# Substitutions in an antibody Fv directed at a Weeksellaceae peptidase

Target peptidase (possibly a single domain): MSTHLYIATAKKQYGKLAKGMFVEITIRNASRPPTQKEVLEAINEKYGDKTAVNGLSLSNFDIAKQ

Starting Fv: VH: EVKLLESGGGLVQPGGSLKLSCAASGFTFSNYWMNWVRQAPGKGLEWIGEISPNKSLINYTPSLKDKFIISRDNAKNTLYLQMIKVRSEDTALYYCVRTDNDDHSFVSWGQGTLVTVSA VL: QAVVTQESALTTSPGETVTLTCRSSTGAVTEQNLANWVQEKPDHLFTGLIGGTINRVPGVPARFSGSLIGDKAALTITGAQTEDEAIYFCALAIDDPYVFGGGTKLTVL

The predicted pose of the binder on its target:
Amino acid sequence: MSTHLYIATAKKQYGKLAKGMFVEITIRNASRPPTQKEVLEAINEKYGDKTAVNGLSLSNFDIAKQ
Amino acid sequence: EVKLLESGGGLVQPGGSLKLSCAASGFTFSNYWMNWVRQAPGKGLEWIGEISPNKSLINYTPSLKDKFIISRDNAKNTLYLQMIKVRSEDTALYYCVRTDNDDHSFVSWGQGTLVTVSA
Amino acid sequence: QAVVTQESALTTSPGETVTLTCRSSTGAVTEQNLANWVQEKPDHLFTGLIGGTINRVPGVPARFSGSLIGDKAALTITGAQTEDEAIYFCALAIDDPYVFGGGTKLTVL
């Protein structure tokens, strides 16, 4: 079984999302980067509902593989 | 309307180098993951690699990692594929492909540019 | 290393329902593998159909649907039409971000 860890870090403020807010996203049994849905859901789980709102693009995040 | 136009293909000798370009229009290029895919004559598709919107992450098919360099120029709305020490098996149509960020669907395809590796 | 396997050819008739499958050598296909379906028509005309296993690309006819069936990703064409005669590729995110299958040639007679 393969496990891949990514960190998505916000590049700038956007509503409740502050620059530097980050999430760890684990992708299991696939060697792909996270989708936009996965990043936004992880942000809202960590920092509270509606922190990442509709219209927030992955281009607003630096995504790094660990 | 989304358009992807590949260029830079042509005849190249084994061991040579070639840099392919893909001009993008009709969408905000800097917001999207971009991909290269190839199809050798009479064969199926082979995913080459992808590059993130801000270039922070570039992934390749492992067996192709040392053969290609993917880059992008967001100011010029252009995706690039640098081919290194080409061999005859690199003869193929090379396609520029945009993926949707939400579900990674291969939503937009260019017409391809033909690379022919021949002595 | 990872191999994605599709039926090499299938034959159907206009109005029939046909299902194409996509299998991974590494294990069961799940929603994590983000199954993609792409149609190839002559001459090398590629159209994205499905991504994220179930999400129809805008503009793709409703007769195309994606699903998981058992351990495989599936593309179902409900009410096949003669213009659906094409080669269908699936792609799965497994050991690489994407591995394409060999393609299924669908004939509509």

The site centers on a target loop, Asn29 to Thr35, and extends to Gln36, Ser59 and the strand residues Tyr6, Asp62 and Ile63. The light chain (LC) meets the loop around target Ser31 and Arg32. The heavy chain (HC) covers target Pro33 and reaches the strands. Numbering is sequential along each chain.

All structures and binding effects described here are computed, and none is measured. Each mutant is made from, and compared with, the incumbent, the best design so far.

## HC Ser56Arg, HC Asp102Phe and LC Pro97Val

HC Ser56 hydrogen-bonds to the backbone of target Ile63. HC Asp102 grazes target Thr35 to Lys37, and LC Pro97 grazes target Ser31 and Arg32.

Predicted binding is greatly reduced, and the mutant cannot be placed reliably on the target. Arginine may be too long to replace serine's close hydrogen bond, but any of the three substitutions could be responsible.

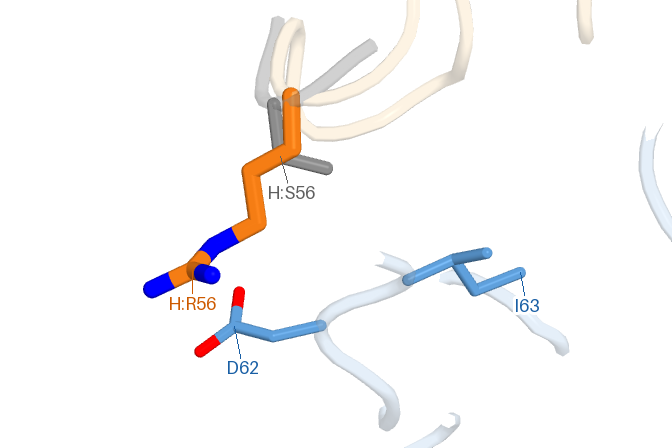
HC Ser56Arg, overlaid on the incumbent's pose near target Asp62 and Ile63, with the old side chain gray, the new one orange and the target blue. The close-ups each come from a single predicted structure, whose polar contacts are dashed; a bond that most other predictions lack is treated as absent in the text.

## HC Asp102Glu

HC Asp102 lies in loose contact with target Thr35, Gln36 and Lys37.

With glutamate, predicted binding is essentially unchanged. The longer acid hydrogen-bonds to target Gln36, while LC Gln32 bonds to the backbone of target Arg28 and LC Asp95 to target Ser2. Such bonds may do little more than replace those made with water.

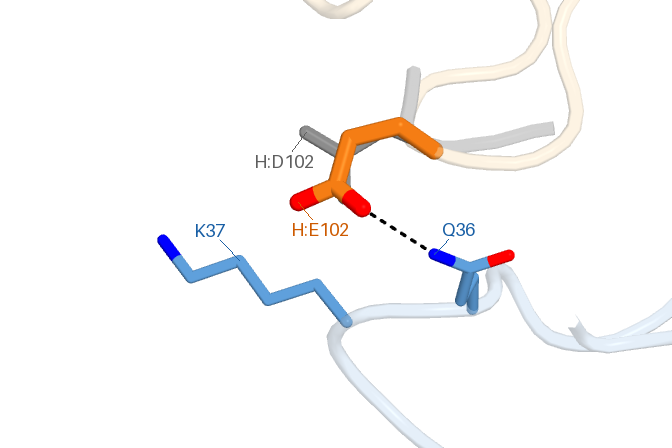
HC Asp102Glu beside target Gln36 and Lys37.

## HC Leu57Met

HC Leu57 rests against the ring of target Tyr6.

The mutant is expected to bind about as well as the incumbent, which stays. Methionine keeps the Tyr6 contact and also reaches target Ile63, so either nonpolar side chain seems to suit this patch.

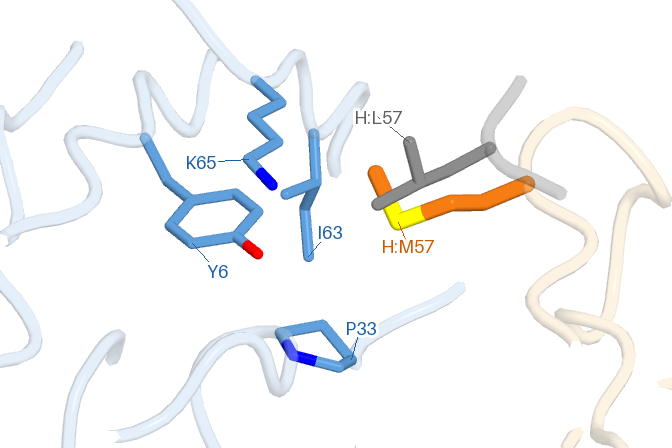
HC Leu57Met with target Tyr6, Pro33, Ile63 and Lys65.

## LC Gln32Gly

LC Gln32 hydrogen-bonds through its backbone to target Arg32.

Removing the side chain leaves predicted binding much the same. Glycine makes the same backbone bond, which suggests that the glutamine side chain contributes little in this design.

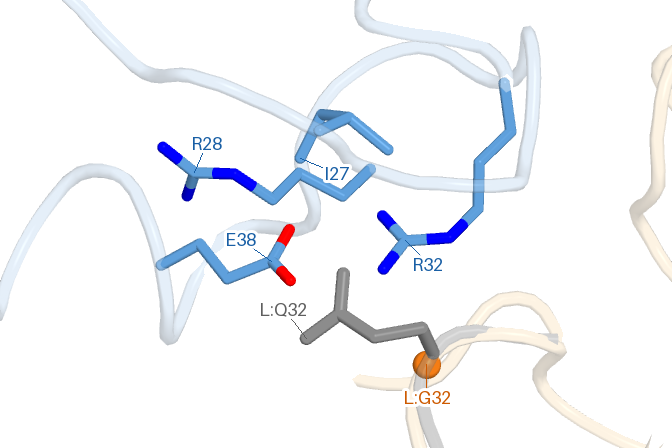
LC Gln32Gly with target Ile27, Arg28, Arg32 and Glu38.

## HC Asn54Glu, LC Leu34Ser and LC Ala93Pro

HC Asn54 hydrogen-bonds to target Asp62. LC Leu34 and LC Ala93 both lie against target Arg32, and the leucine also meets target Thr35.

This mutant is expected to be a weaker binder, and its pose is uncertain. Glutamate would face another acid, serine would remove nonpolar surface, and proline could distort the loop. These possible costs cannot be separated.

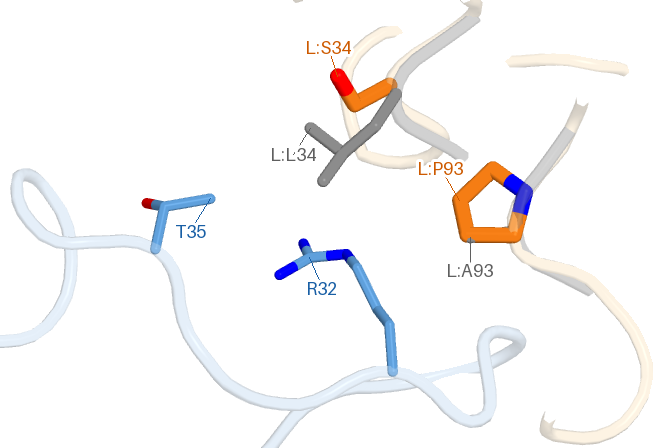
LC Ala93Pro and LC Leu34Ser, overlaid on the incumbent's pose near target Arg32 and Thr35.

## LC Ile94Leu

The backbone of LC Ile94 hydrogen-bonds to that of target Ser31.

Predicted binding is improved, and the mutant becomes the incumbent. Leu94 keeps that pairing and adds a further bond from its backbone to Ser31. LC Asp95 bonds to target Ser2 and His4, and LC Gln32 to the backbone of target Arg28. Moving the side-chain branch away from the backbone may let the loop settle more favorably.

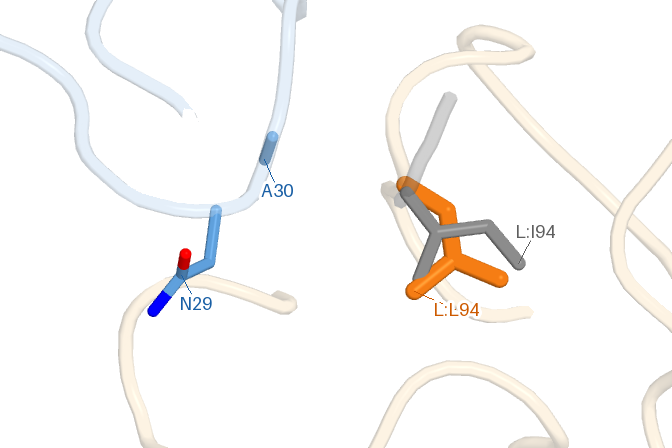
LC Ile94Leu beside target Asn29 and Ala30.

## HC Asp102Ile

In the new incumbent, HC Asp102 hydrogen-bonds to target Gln36.

The substitution makes no appreciable difference to predicted binding and is not kept. Isoleucine only brushes target Thr35 to Lys37, and LC Gln32 trades its bond to target Arg28 for one to target Arg32. The aspartate's hydrogen bond appears dispensable.

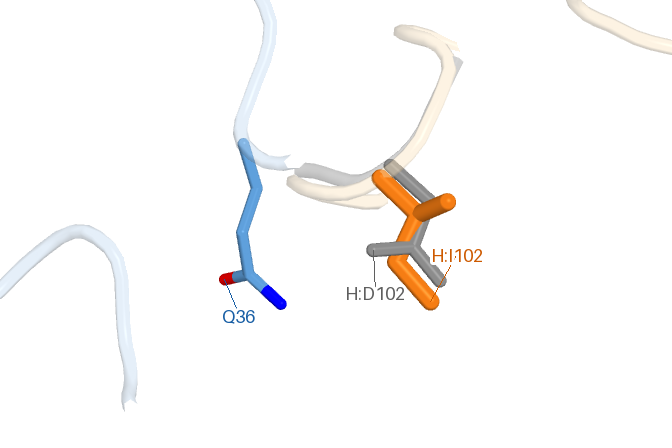
HC Asp102Ile beside target Gln36.

## LC Pro97Gly

The ring of LC Pro97 sits against target Ser31.

The glycine mutant is expected to be a stronger binder and takes over as incumbent. Gly97 hardly meets Ser31, but the heavy chain's contacts shift. HC Leu57 gains target Ala64 and Lys65, HC Asp102 replaces HC Asn101 in backbone pairing with target Gln36, and HC Asn31 loses target Ser59. A freer LC loop plausibly allows the whole Fv to reseat.

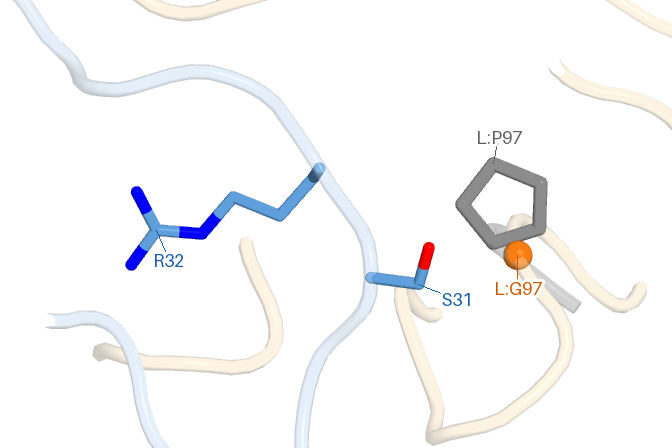
LC Pro97Gly with target Ser31 and Arg32.

## HC His104Leu

HC His104 lies on target Pro33 and hydrogen-bonds to the backbone of target Pro33 and Pro34.

Predicted binding is about level, so histidine stays. Leucine cannot form those bonds but fits against target Arg32, Pro33 and Thr35, while HC Asp102 loses some contacts. Nonpolar packing may roughly repay the lost polar interactions.

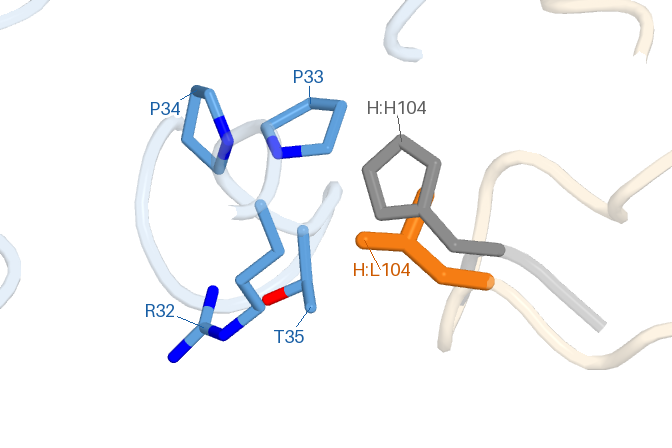
HC His104Leu with target Arg32, Pro33, Pro34 and Thr35.

## LC Gly97Ser

LC Gly97 makes only glancing contact with target Ser31.

Serine reduces predicted binding. Its contact is just as faint, so the contacts do not explain the loss. Since glycine also outperforms proline, this loop may favor a backbone shape that is easiest to reach without a side chain.

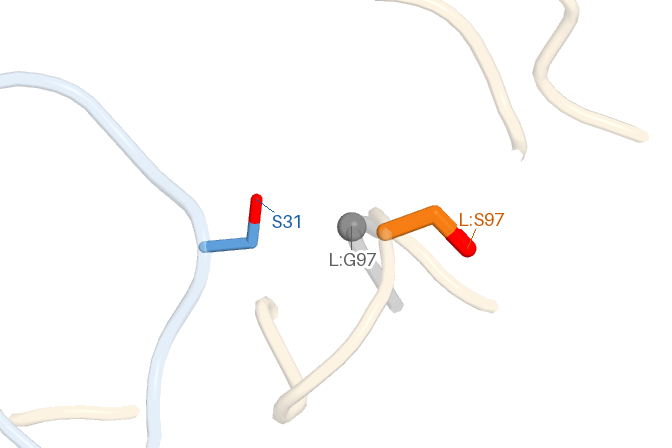
LC Gly97Ser beside target Ser31.

## LC Gln32Trp, LC Asn33His and LC Tyr98Glu

LC Gln32 now bonds to target Arg32 through both backbone and side chain. LC Asn33 skims target Asn29 and Ala30, and LC Tyr98 skims target Arg32.

A far weaker binder is expected, and no dependable pose emerges. The new rings could crowd the target loop, or losing tyrosine could unsettle the Fv itself. No single substitution can be blamed.

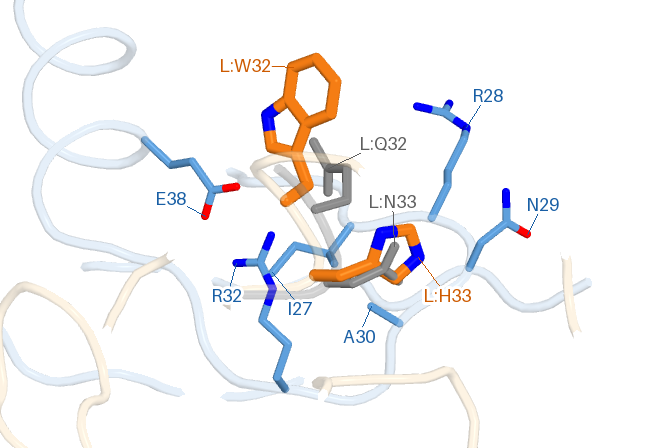
LC Gln32Trp and LC Asn33His, overlaid on the incumbent's pose near target Ile27, Arg28, Asn29, Ala30, Arg32 and Glu38.

## HC Asp102Ile with LC Gly97 present

HC Asp102 now pairs with the backbone of target Gln36, contacts Gln36 and Ser57, and hydrogen-bonds to target Ser57 and the Leu58 backbone.

Predicted binding is improved, and isoleucine is carried forward. Of those contacts, Ile102 retains only the backbone pairing. HC Asn31 regains target Ser59 and HC Asn101 meets target Leu58, although HC His104 loses its bond to target Pro33.

In the reseated interface, stripping water from aspartate may cost more than its bonds return. That would explain why the same substitution is neutral before LC Pro97Gly.

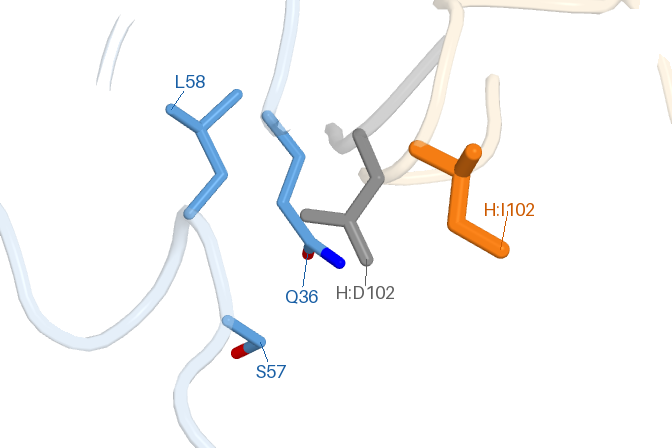
HC Asp102Ile with target Gln36, Ser57 and Leu58.

## HC Leu57Gly, HC Ile102Leu and LC Gln32Asp

HC Leu57 spans target Tyr6, Ile63, Ala64 and Lys65. HC Ile102 pairs with the backbone of target Gln36, and LC Gln32 bonds to target Arg32.

Predicted binding is sharply reduced, and the modelled pose is unreliable. Removing leucine's broad contact with the strands is a likely cause, though this mutant does not isolate it.

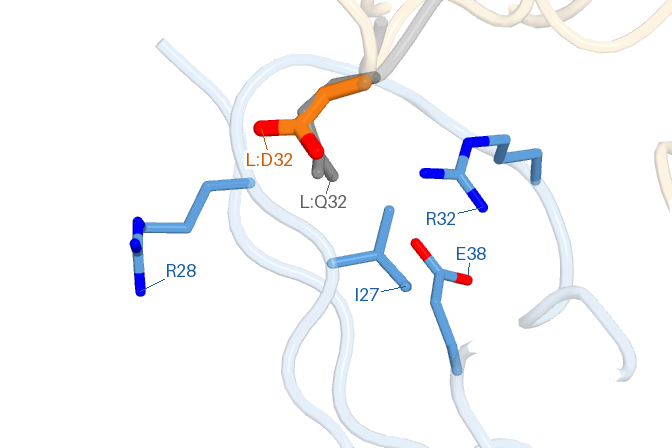
LC Gln32Asp with target Ile27, Arg28, Arg32 and Glu38.

## HC Trp33Phe

HC Trp33 lies against both target Pro33 and target Ile63.

With phenylalanine, the Fv is expected to be a weaker binder, so tryptophan stays. The smaller ring keeps Pro33 but loses Ile63. HC Leu57 also gains target Pro33 while giving up target Ile63, Ala64 and Lys65. The larger indole probably bridges the target's loop and strand and helps position the leucine.

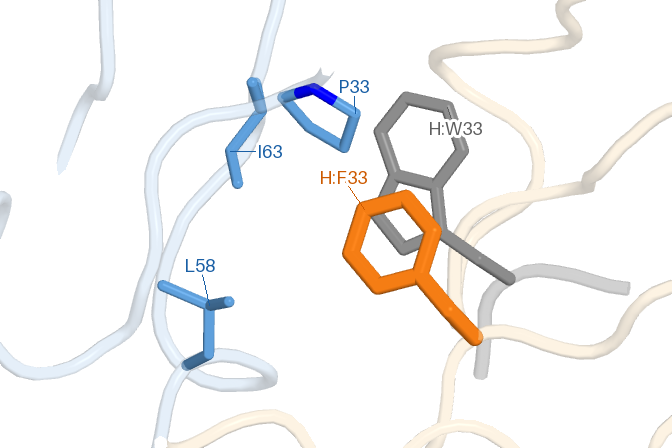
HC Trp33Phe with target Pro33, Leu58 and Ile63.

## HC Asn31Asp, LC Gln32Asp and LC Ala35Pro

HC Asn31 rests on target Ser59, LC Gln32 bonds to target Arg32, and LC Ala35 has no persistent target contact.

Together, the substitutions improve predicted binding and give a new incumbent. HC Asp31 keeps Ser59 and forms a salt bridge with target Lys11. LC Asp32 keeps its backbone bond and forms a salt bridge with target Arg32, despite the like charge of nearby target Glu38. LC Pro35 has no lasting target contact either, while HC Asn101 and His104 gain contacts with target Leu58.

Charge pairing is a plausible reason, but the credit cannot be divided. The result also suggests that LC Gln32Asp alone does not account for the earlier loss alongside HC Leu57Gly and Ile102Leu.

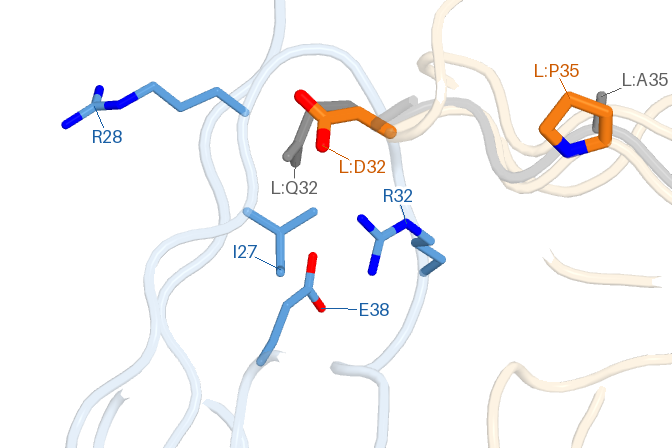
LC Gln32Asp and LC Ala35Pro, shown with target Ile27, Arg28, Arg32 and Glu38.

## The resulting design

The best design overall carries HC Asn31Asp and Asp102Ile with LC Gln32Asp, Ala35Pro, Ile94Leu and Pro97Gly. It is expected to be a much stronger binder than the starting Fv, and its interface is modelled with confidence.

Final Fv: VH: EVKLLESGGGLVQPGGSLKLSCAASGFTFSDYWMNWVRQAPGKGLEWIGEISPNKSLINYTPSLKDKFIISRDNAKNTLYLQMIKVRSEDTALYYCVRTDNIDHSFVSWGQGTLVTVSA VL: QAVVTQESALTTSPGETVTLTCRSSTGAVTEDNLPNWVQEKPDHLFTGLIGGTINRVPGVPARFSGSLIGDKAALTITGAQTEDEAIYFCALALDDGYVFGGGTKLTVL

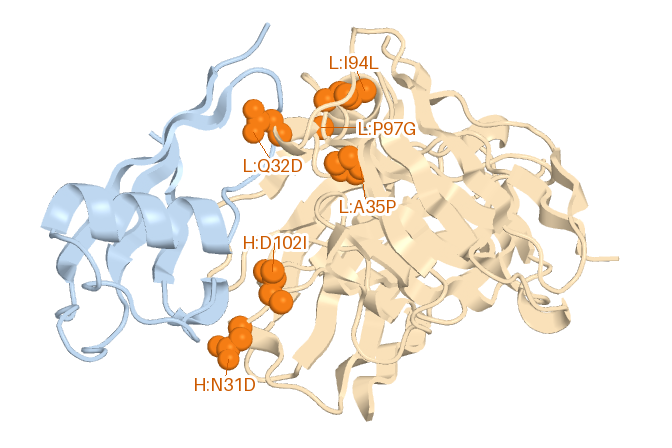
The final complex, with the target pale blue, the Fv pale orange and the side chains that differ from the start as orange spheres.

## What the target wants from a binder

The predictions favor broad nonpolar cover of target Pro33 and the neighboring strands, with tryptophan at HC 33 and a sizeable nonpolar side chain at HC 57. HC 104 accepts histidine or leucine against Pro33.

They also favor backbone pairing with target Ser31, Gln36 and Leu58. Leucine at LC 94 and glycine at LC 97 appear to support this fit, and with both present, isoleucine suits HC 102 better than aspartate.

In the best model, acids at HC 31 and LC 32 answer target Lys11 and Arg32, though their separate worth is unknown. Small polar residues at HC 54 and 56 bond to target Asp62 and Ile63, and nonpolar LC Leu34 and Ala93 lie against target Arg32.

The predictions argue against a smaller ring at HC 33 and against serine or proline at LC 97. Combinations that include added bulk at HC 56 or LC 32, an acid facing target Asp62, or glycine at HC 57 also fare poorly, although none of these changes is tested alone.